# Reading the interface of a minibinder for a scytalone dehydratase-like protein

The target, a scytalone dehydratase-like domain-containing protein from leotiomyceta: MVDYREVMGPDHMGPAAIWEAMPKQEFIDFSSSPGFLGNPRIQTQHFVGGCIKWKQTADEDIEAHHQMRVAHARYKDDECKEVEHKGHVHGWAFTRYKRVDGVWKLAGVGPDLRWYEFDYGKIFE

The starting design, an 88-residue helical minibinder: HNYMFEMFLYMQLDRIRSFIQDSDSEEDKELAAEMHVMLKEAFENYRDGNYDDFEQSYQEFKERFQNSDVEDLRRIMQKIEEAYQEAQ

Predicted starting complex, target first:
């Protein structure tokens, strides 16, 4: 049996994925899909706080972590009047920014989730 | 390369961690941790474009968990297999 504390601790994964290479349209398509945020029974509130840690890695390149919390409600049906499950996630958003023609743009994003509340595991079933 | 499948696999890693956090069973937590380790290997192979390695790691993962006695983990495995078949 694997020691589950290795999976749950602060050093468990690090940034598991940063979607820098994904084309913008494919990221939008995933985010709006019925299996994720496009599910009409799911409503969310994203809180993305101030930058808690950042580093300039090159003249045109910044890496940052922001505090992030997301509240989720999965409703009984798409009228969204009766909550079936609620679930929240807590952690950080890892982001990259690049300067293009003098303008800083978001160039990569990856969640770094640390703990969950309520029935998070049932939100996107 | 199917980015929707890649991101779906990533989401399942957090579902497994949510299960570990919430379970009262040390045995179930340890089983779920094994599931997380094996799925993460398959995910990383897929993310990195190592598709032959992905297929080998995925089939080992599937063999280990497709008949799990723990209902929540079996349901997660079933959803992953559904997504895998759709991505073929």
């Amino acid at each position: 049996m694997v020691d589950y504390r290795e999976v749950m601790g602060p050093d468990h994964m690090g940034p598991a994925a940063i979607w820098e290479a994904m084309p913008k349209q494919e990221f939008i398509d995933f985010s709006s899909s019925p299996g994720f945020l496009g599910n009409p029974r799911i409503q969310t509130q994203h809180f993305v706080g101030g930058c808690i840690k950042w580093k300039q890695t090159a003249d045109e390149d910044i890496e940052a972590h922001h505090q992030m919390r997301v509240a989720h409600a999965r409703y009984k049906d798409d009228e969204c009047k009766e909550v079936e499950h609620k679930g929240h996630v807590h952690g950080w958003a890892f982001t990259r920014y690049k300067r293009v023609d003098g303008v800083w743009k978001l160039a990569g994003v990856g969640p770094d989730l640390r703990w969950y509340e309520f029935d998070y595991g049932k939100i996107f079933e | 390369h199917n980015y929707m499948f890649e991101m779906f696999l990533y989401m399942q890693l957090d579902r497994i961690r949510s299960f570990i956090q919430d379970s009262d069973s040390e045995e179930d937590k340890e089983l779920a941790a094994e599931m997380h380790v094996m799925l993460k290997e398959a995910f990383e192979n897929y993310r990195d474009g190592n598709y032959d390695d992905f297929e080998q790691s995925y089939q080992e993962f599937k063999e280990r968990f497709q008949n799990s006695d723990v209902e929540d983990l079996r349901r997660i495995m079933q959803k992953i297999e559904e997504a895998y078949q759709e991505a073929q």

The site combined a hydrophobic surface, including target W19, M22, F30, F36 and F124, with a strand carrying target L113 and Y116 and, nearby, the acidic target E125. The binder's first helix lay across these features, while its second met the target's N-terminal segment around V2, Y4 and V7.

All structures and binding effects here came from computation, not experiment. Each design applied swaps to the best binder so far, called the reference.

## 1. M11→K/R17→S

Predicted affinity fell sharply with M11→K/R17→S. In the first helix, binder M11 had nestled against target F30, F36 and F124, while binder R17 had hydrogen-bonded to target Y116 and the backbone of V7 and L113. The variant could not be placed reliably, so its contacts were unknown. A charge among aromatic rings and a serine too short for those bonds were both plausible causes.

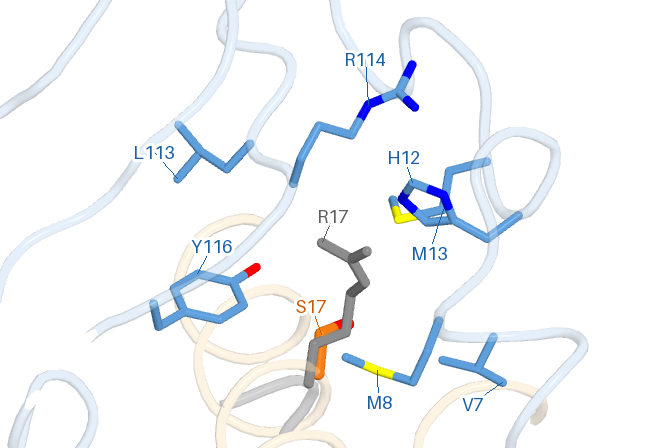
R17→S overlaid on the reference pose near target V7, L113 and Y116, with the old side chain gray, the new one orange and target residues blue. Each close-up shows one of several predicted models, with close polar atoms joined by dashes; the description keeps to bonds found in a majority of the models.

## 2. Y3→K/S18→I

Y3→K/S18→I was computed to be strongly unfavorable. Toward opposite ends of the first helix, binder Y3 had rested on target M22, P23 and E26, and binder S18 on target Y116 and Y120. No dependable binding geometry emerged. Losing an aromatic face, or crowding a small site with branched isoleucine, may have been responsible.

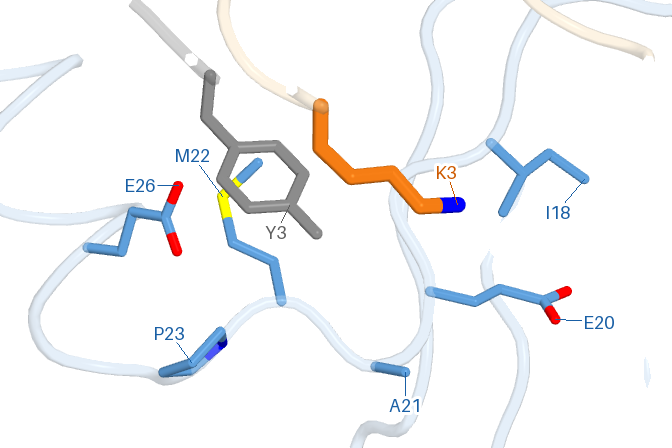
Y3→K beside target M22, P23 and E26.

## 3. Q21→M/E26→G

The Q21→M/E26→G design underperformed in silico. Methionine still touched target Y116 but lacked glutamine's hydrogen bond to its backbone. In the second helix, glycine gave up glutamate's packing and hydrogen bond with target Y4. Either lost bond could have mattered, as could glycine's tendency to loosen helices.

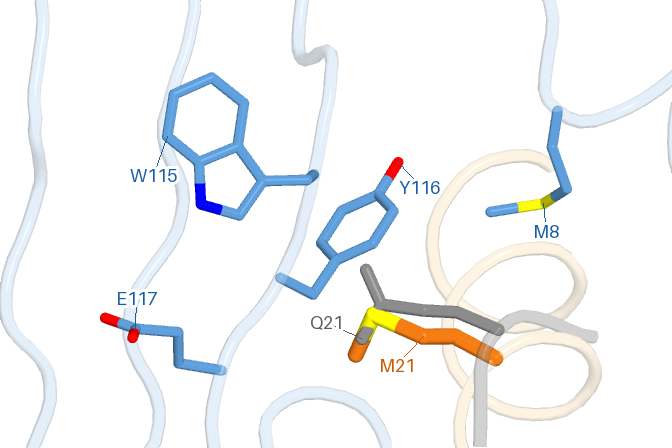
Q21→M near target M8 and Y116.

## 4. Q21→S/A33→G

Q21→S/A33→G lowered predicted affinity. Serine lost the backbone bond to target Y116, and glycine only grazed target V2 and Y4, where alanine's methyl group had fitted. A new hydrogen bond from binder K29 to target Y4 apparently did not compensate for shortening both side chains.

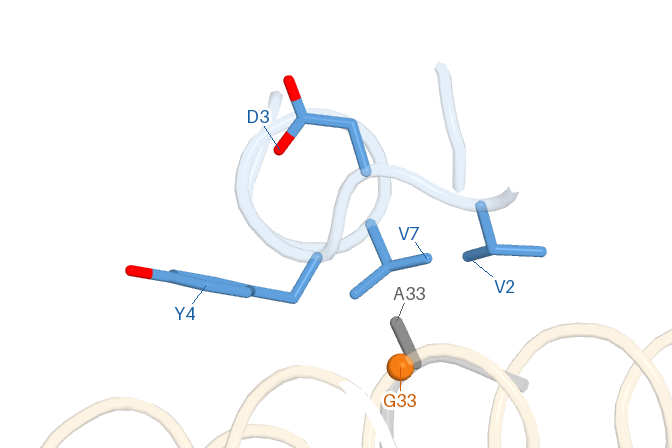
A33→G facing target V2, Y4 and V7.

## 5. Y3→V/K29→D/L31→V

The swaps Y3→V/K29→D/L31→V were computed to be unfavorable. Binder V3 reached target M22 but no longer P23 or E26. Binder D29 stayed against target Y4, although binder E26 lost its hydrogen bond there, and position 31 had no lasting target contact in either form. Reduced coverage at position 3 was one likely cost.

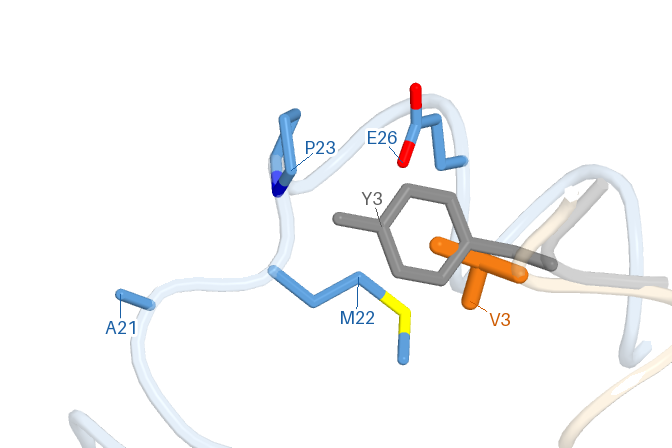
Y3→V alongside target M22, P23 and E26.

## 6. M4→I/Y10→L/S18→M

With M4→I/Y10→L/S18→M, predicted affinity fell. Isoleucine preserved the contact with target F30, and binder M18 extended to target D119. Leucine remained against target W19 and P111 but had no hydroxyl to bond to the P111 backbone. Binder M7 also slipped off target M22 and F27, suggesting a poorer fit along the hydrophobic surface.

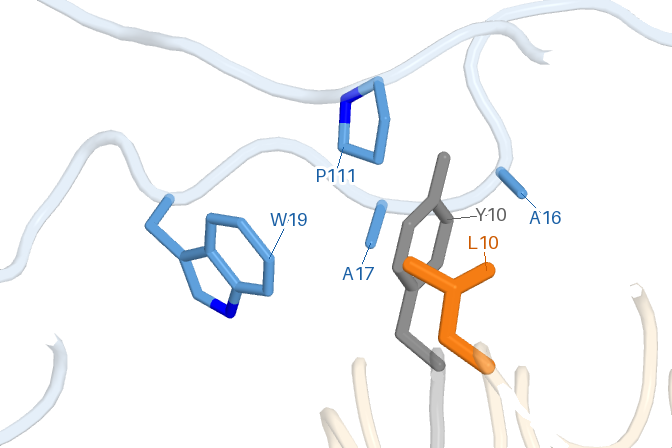
Y10→L among target A16, A17, W19 and P111.

## 7. F8→M/R15→Y/R17→M

F8→M/R15→Y/R17→M underperformed the reference in silico. Position 8 only brushed target F30, before and after. Tyrosine surrendered binder R15's salt bridge to target E125 and hydrogen bond to the target G121 backbone. Binder M17 lay against target V7, M8, H12 and Y116 without arginine's hydrogen bonds. Nonpolar contact seemed an inadequate substitute for these polar links.

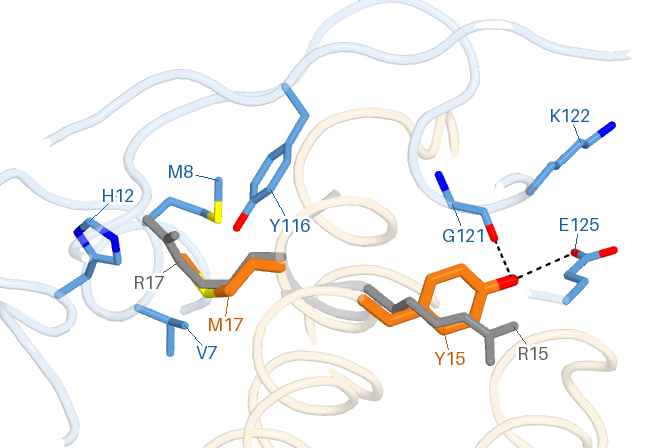
R17→M and R15→Y with target V7, Y116, G121 and E125.

## 8. H36→F/F43→I

Predicted affinity rose with H36→F/F43→I, and this design became the reference. In the second helix, binder H36 had touched target V7 and M13, whereas phenylalanine touched V7 and H12. A less polar ring may have suited the valine. Position 43 made no persistent target contact either way, and binder Y10 lost its hold on target P111, so the contacts did not fully explain the gain.

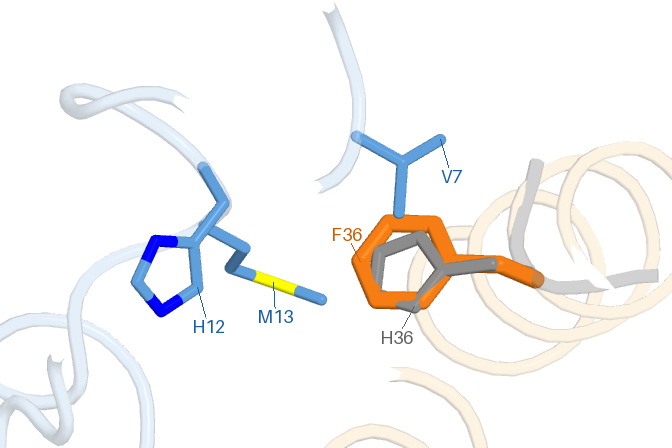
H36→F next to target V7, H12 and M13.

## 9. E6→L/F8→V/D14→H

The E6→L/F8→V/D14→H design outperformed the reference in silico and replaced it, carrying the swaps of design 8 forward too. Histidine kept aspartate's contacts with target L113 and Y116, including the Y116 hydrogen bond, and added a bond to target D11. Leucine offered target I18 a nonpolar partner in place of glutamate, while position 8 stayed marginal. Removing acids near a target acid and a hydrophobic side chain made chemical sense, but no swap was tested alone.

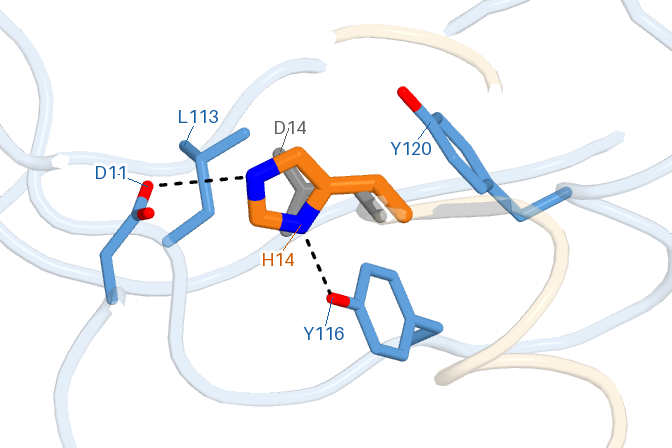
D14→H among target D11, L113, Y116 and Y120.

## 10. E30→M/I43→F

E30→M/I43→F was computed to be unfavorable. Both second-helix positions went from glancing to fuller contact, methionine with target M1 and Y4 and phenylalanine with target I18. Binder D72 even gained a salt bridge to target K122. These added contacts left the decline unexplained.

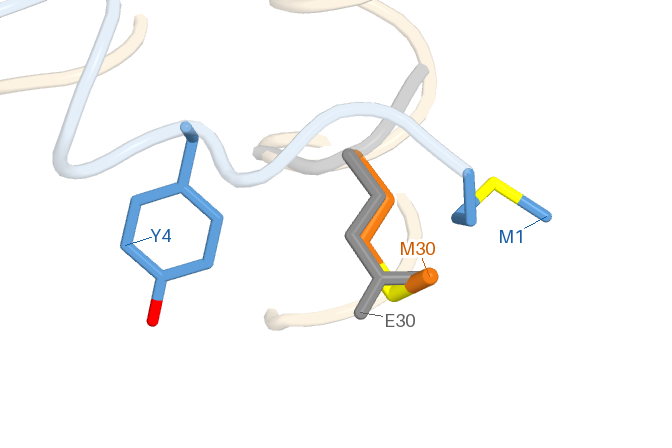
E30→M beside target M1 and Y4.

## 11. H14→V/E30→Y

Predicted affinity fell after H14→V/E30→Y. Valine sat against target L113, Y116 and Y120 but could not reproduce histidine's hydrogen bonds to target D11 and Y116. Tyrosine spread over target M1 through Y4. The polar loss at position 14 may have outweighed any benefit from that extra surface.

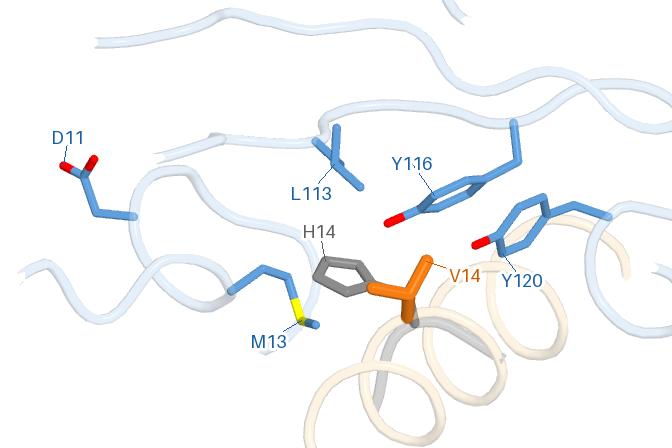
H14→V near target D11, L113 and Y116.

## 12. Y10→V/R15→Y

Y10→V/R15→Y underperformed by a wide margin in silico. In this reference, binder Y10 hydrogen-bonded to target D11 and lay against target M13, I18 and W19; valine held none of these. Binder Y15 met target Y120 and F124 but lost arginine's links to target G121 and E125. R15→Y had accompanied a smaller decline in design 7, hinting at a cost from Y10→V, though the backgrounds differed.

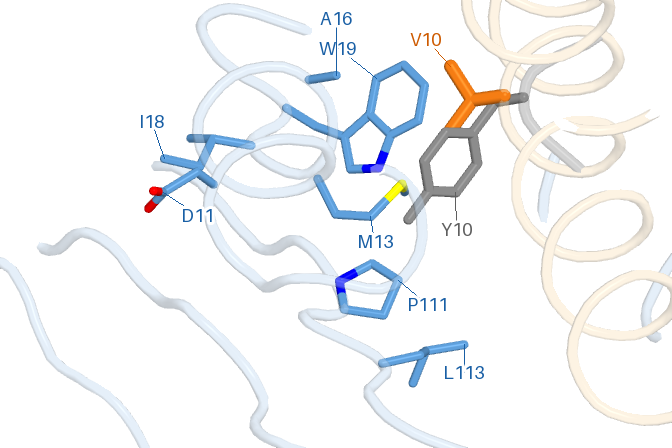
Y10→V with target D11, M13, I18 and W19.

## 13. A42→V/I43→F/K79→Q

The combination A42→V/I43→F/K79→Q was computed to be unfavorable. Position 42 stayed off the interface, and position 79, in the fourth helix, still only skimmed target F124 and E125. Phenylalanine engaged target M13 and I18 more fully than isoleucine. The contacts offered no clear cause, but I43→F was shared with design 10.

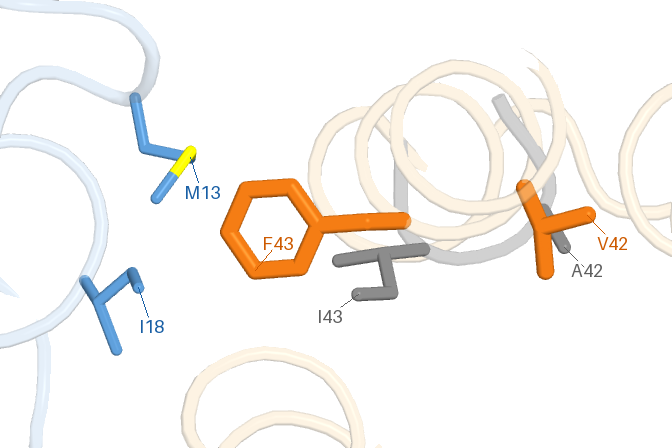
I43→F and A42→V, shown with target M13 and I18.

## 14. H14→D/R17→Y/K40→M

Predicted affinity fell steeply with H14→D/R17→Y/K40→M. Aspartate kept the bond to target Y116 but lost that to target D11. Tyrosine forfeited binder R17's bonds to the target backbone at G9, L113 and R114, and methionine lost lysine's contacts with target H12 and M13. Since earlier references had accommodated aspartate at position 14, the arginine was a plausible major loss.

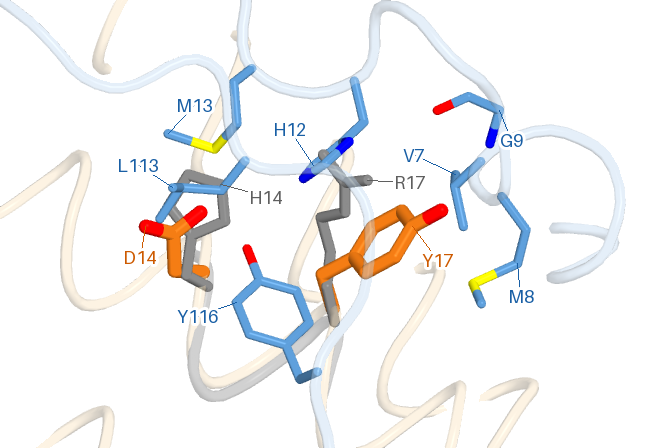
R17→Y and H14→D near target G9, H12, L113 and Y116.

## 15. M7→K/E44→K

The M7→K/E44→K design underperformed in silico. Binder M7 had fitted among target W19, M22 and F30. Lysine lost the tryptophan contact and brought a charge to this oily patch, probably the larger cost, since position 44 lost only a faint contact with target M13.

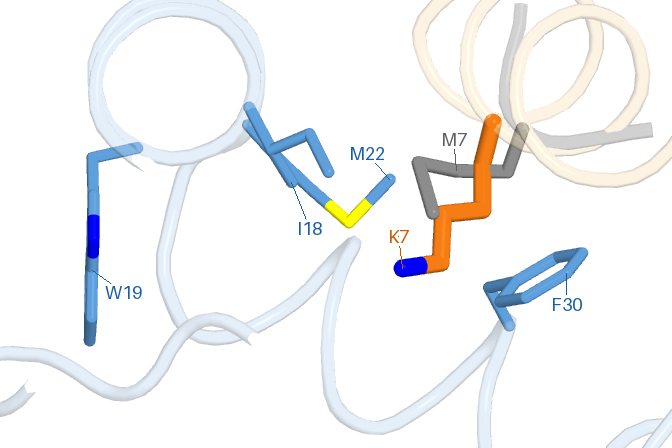
M7→K facing target W19, M22 and F30.

## 16. E30→M/F54→A/K79→Q

Predicted affinity was essentially unchanged by E30→M/F54→A/K79→Q, so the reference stayed. Methionine settled against target D3 and Y4, glutamine bonded to the target F124 backbone, and position 54, in the third helix, remained off the interface. Tolerance of E30→M and K79→Q here pointed toward I43→F as the liability in designs 10 and 13, although offsetting effects remained possible.

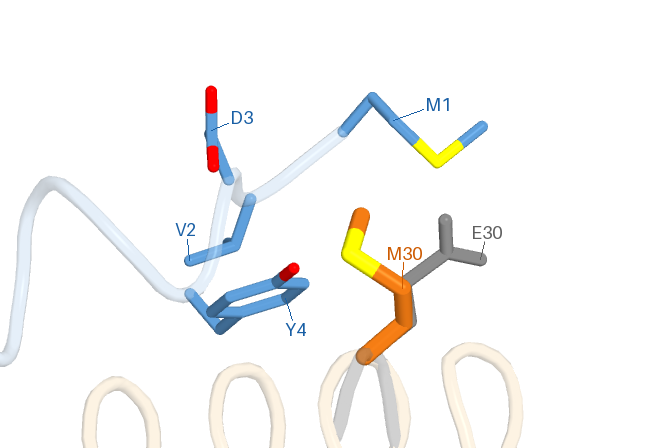
E30→M alongside target M1, V2, D3 and Y4.

## 17. Y10→N/I20→F/A33→L

Y10→N/I20→F/A33→L was computed to be highly unfavorable. Asparagine, though polar, maintained none of tyrosine's contacts. Phenylalanine kept isoleucine's partners, target Y4 and M8. Leucine met target V7 and M8 instead of V2 and Y4, while binder E26, K29 and V37 lost packing, suggesting that added bulk disturbed the second helix's fit.

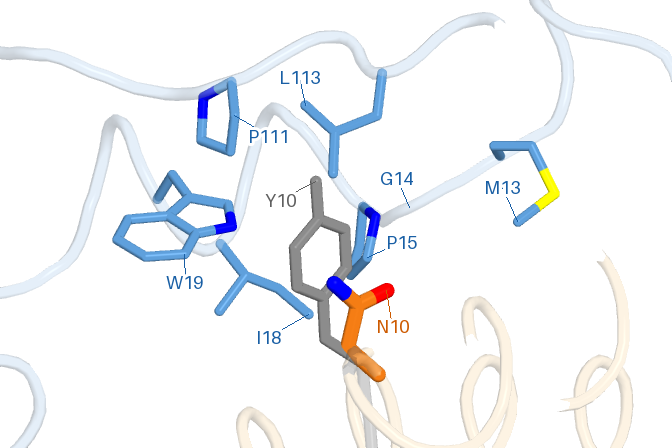
Y10→N with target M13, I18, W19 and P111.

## 18. R15→G/A33→N

R15→G/A33→N brought a large fall in predicted affinity. Glycine abandoned target G121 and E125, and asparagine lost target V2 and Y4. The binder shifted, separating its M7 from target W19 and its I20 from target Y4. Disrupting both helices' contacts at once may have unseated it.

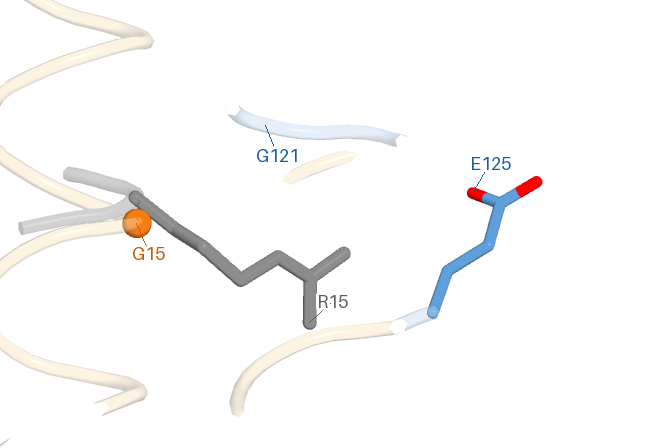
R15→G near target G121 and E125.

## What the predictions favored

Design 9 was the best overall, carrying E6→L/F8→V/D14→H/H36→F/F43→I. It far outperformed the starting design in silico, with a confidently modelled interface.

Its sequence: HNYMFLMVLYMQLHRIRSFIQDSDSEEDKELAAEMFVMLKEAIENYRDGNYDDFEQSYQEFKERFQNSDVEDLRRIMQKIEEAYQEAQ

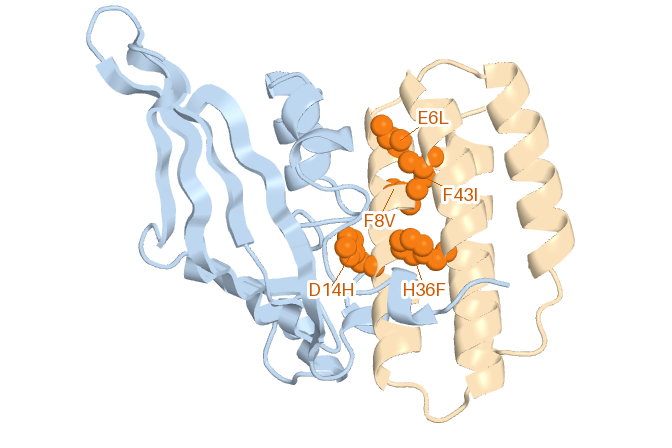
The final complex, with the target pale blue, the binder pale orange and side chains that differ from the start as orange spheres.

Because swaps always came in groups, preferences at single positions remained inferences. Along the binder's first helix, the predictions favored aromatic Y3 against target M22 and P23, and nonpolar L6, M7 and M11 over target I18, W19, F30 and F36. They also favored side chains able to reach polar partners: binder Y10 and H14 for target D11, R15 for target E125, and R17 and Q21 for the target backbone.

On the second helix, they favored binder E26 bonding to target Y4, a small alanine at position 33, and phenylalanine at 36 together with isoleucine at 43. Extra contact at position 30 brought no evident benefit.

The predictions argued against lysine on the hydrophobic surface, smaller residues at positions 3 and 10, shrinking or enlarging alanine 33, and trading the hydrogen bonds of positions 14, 15, 17 and 21 for packing alone.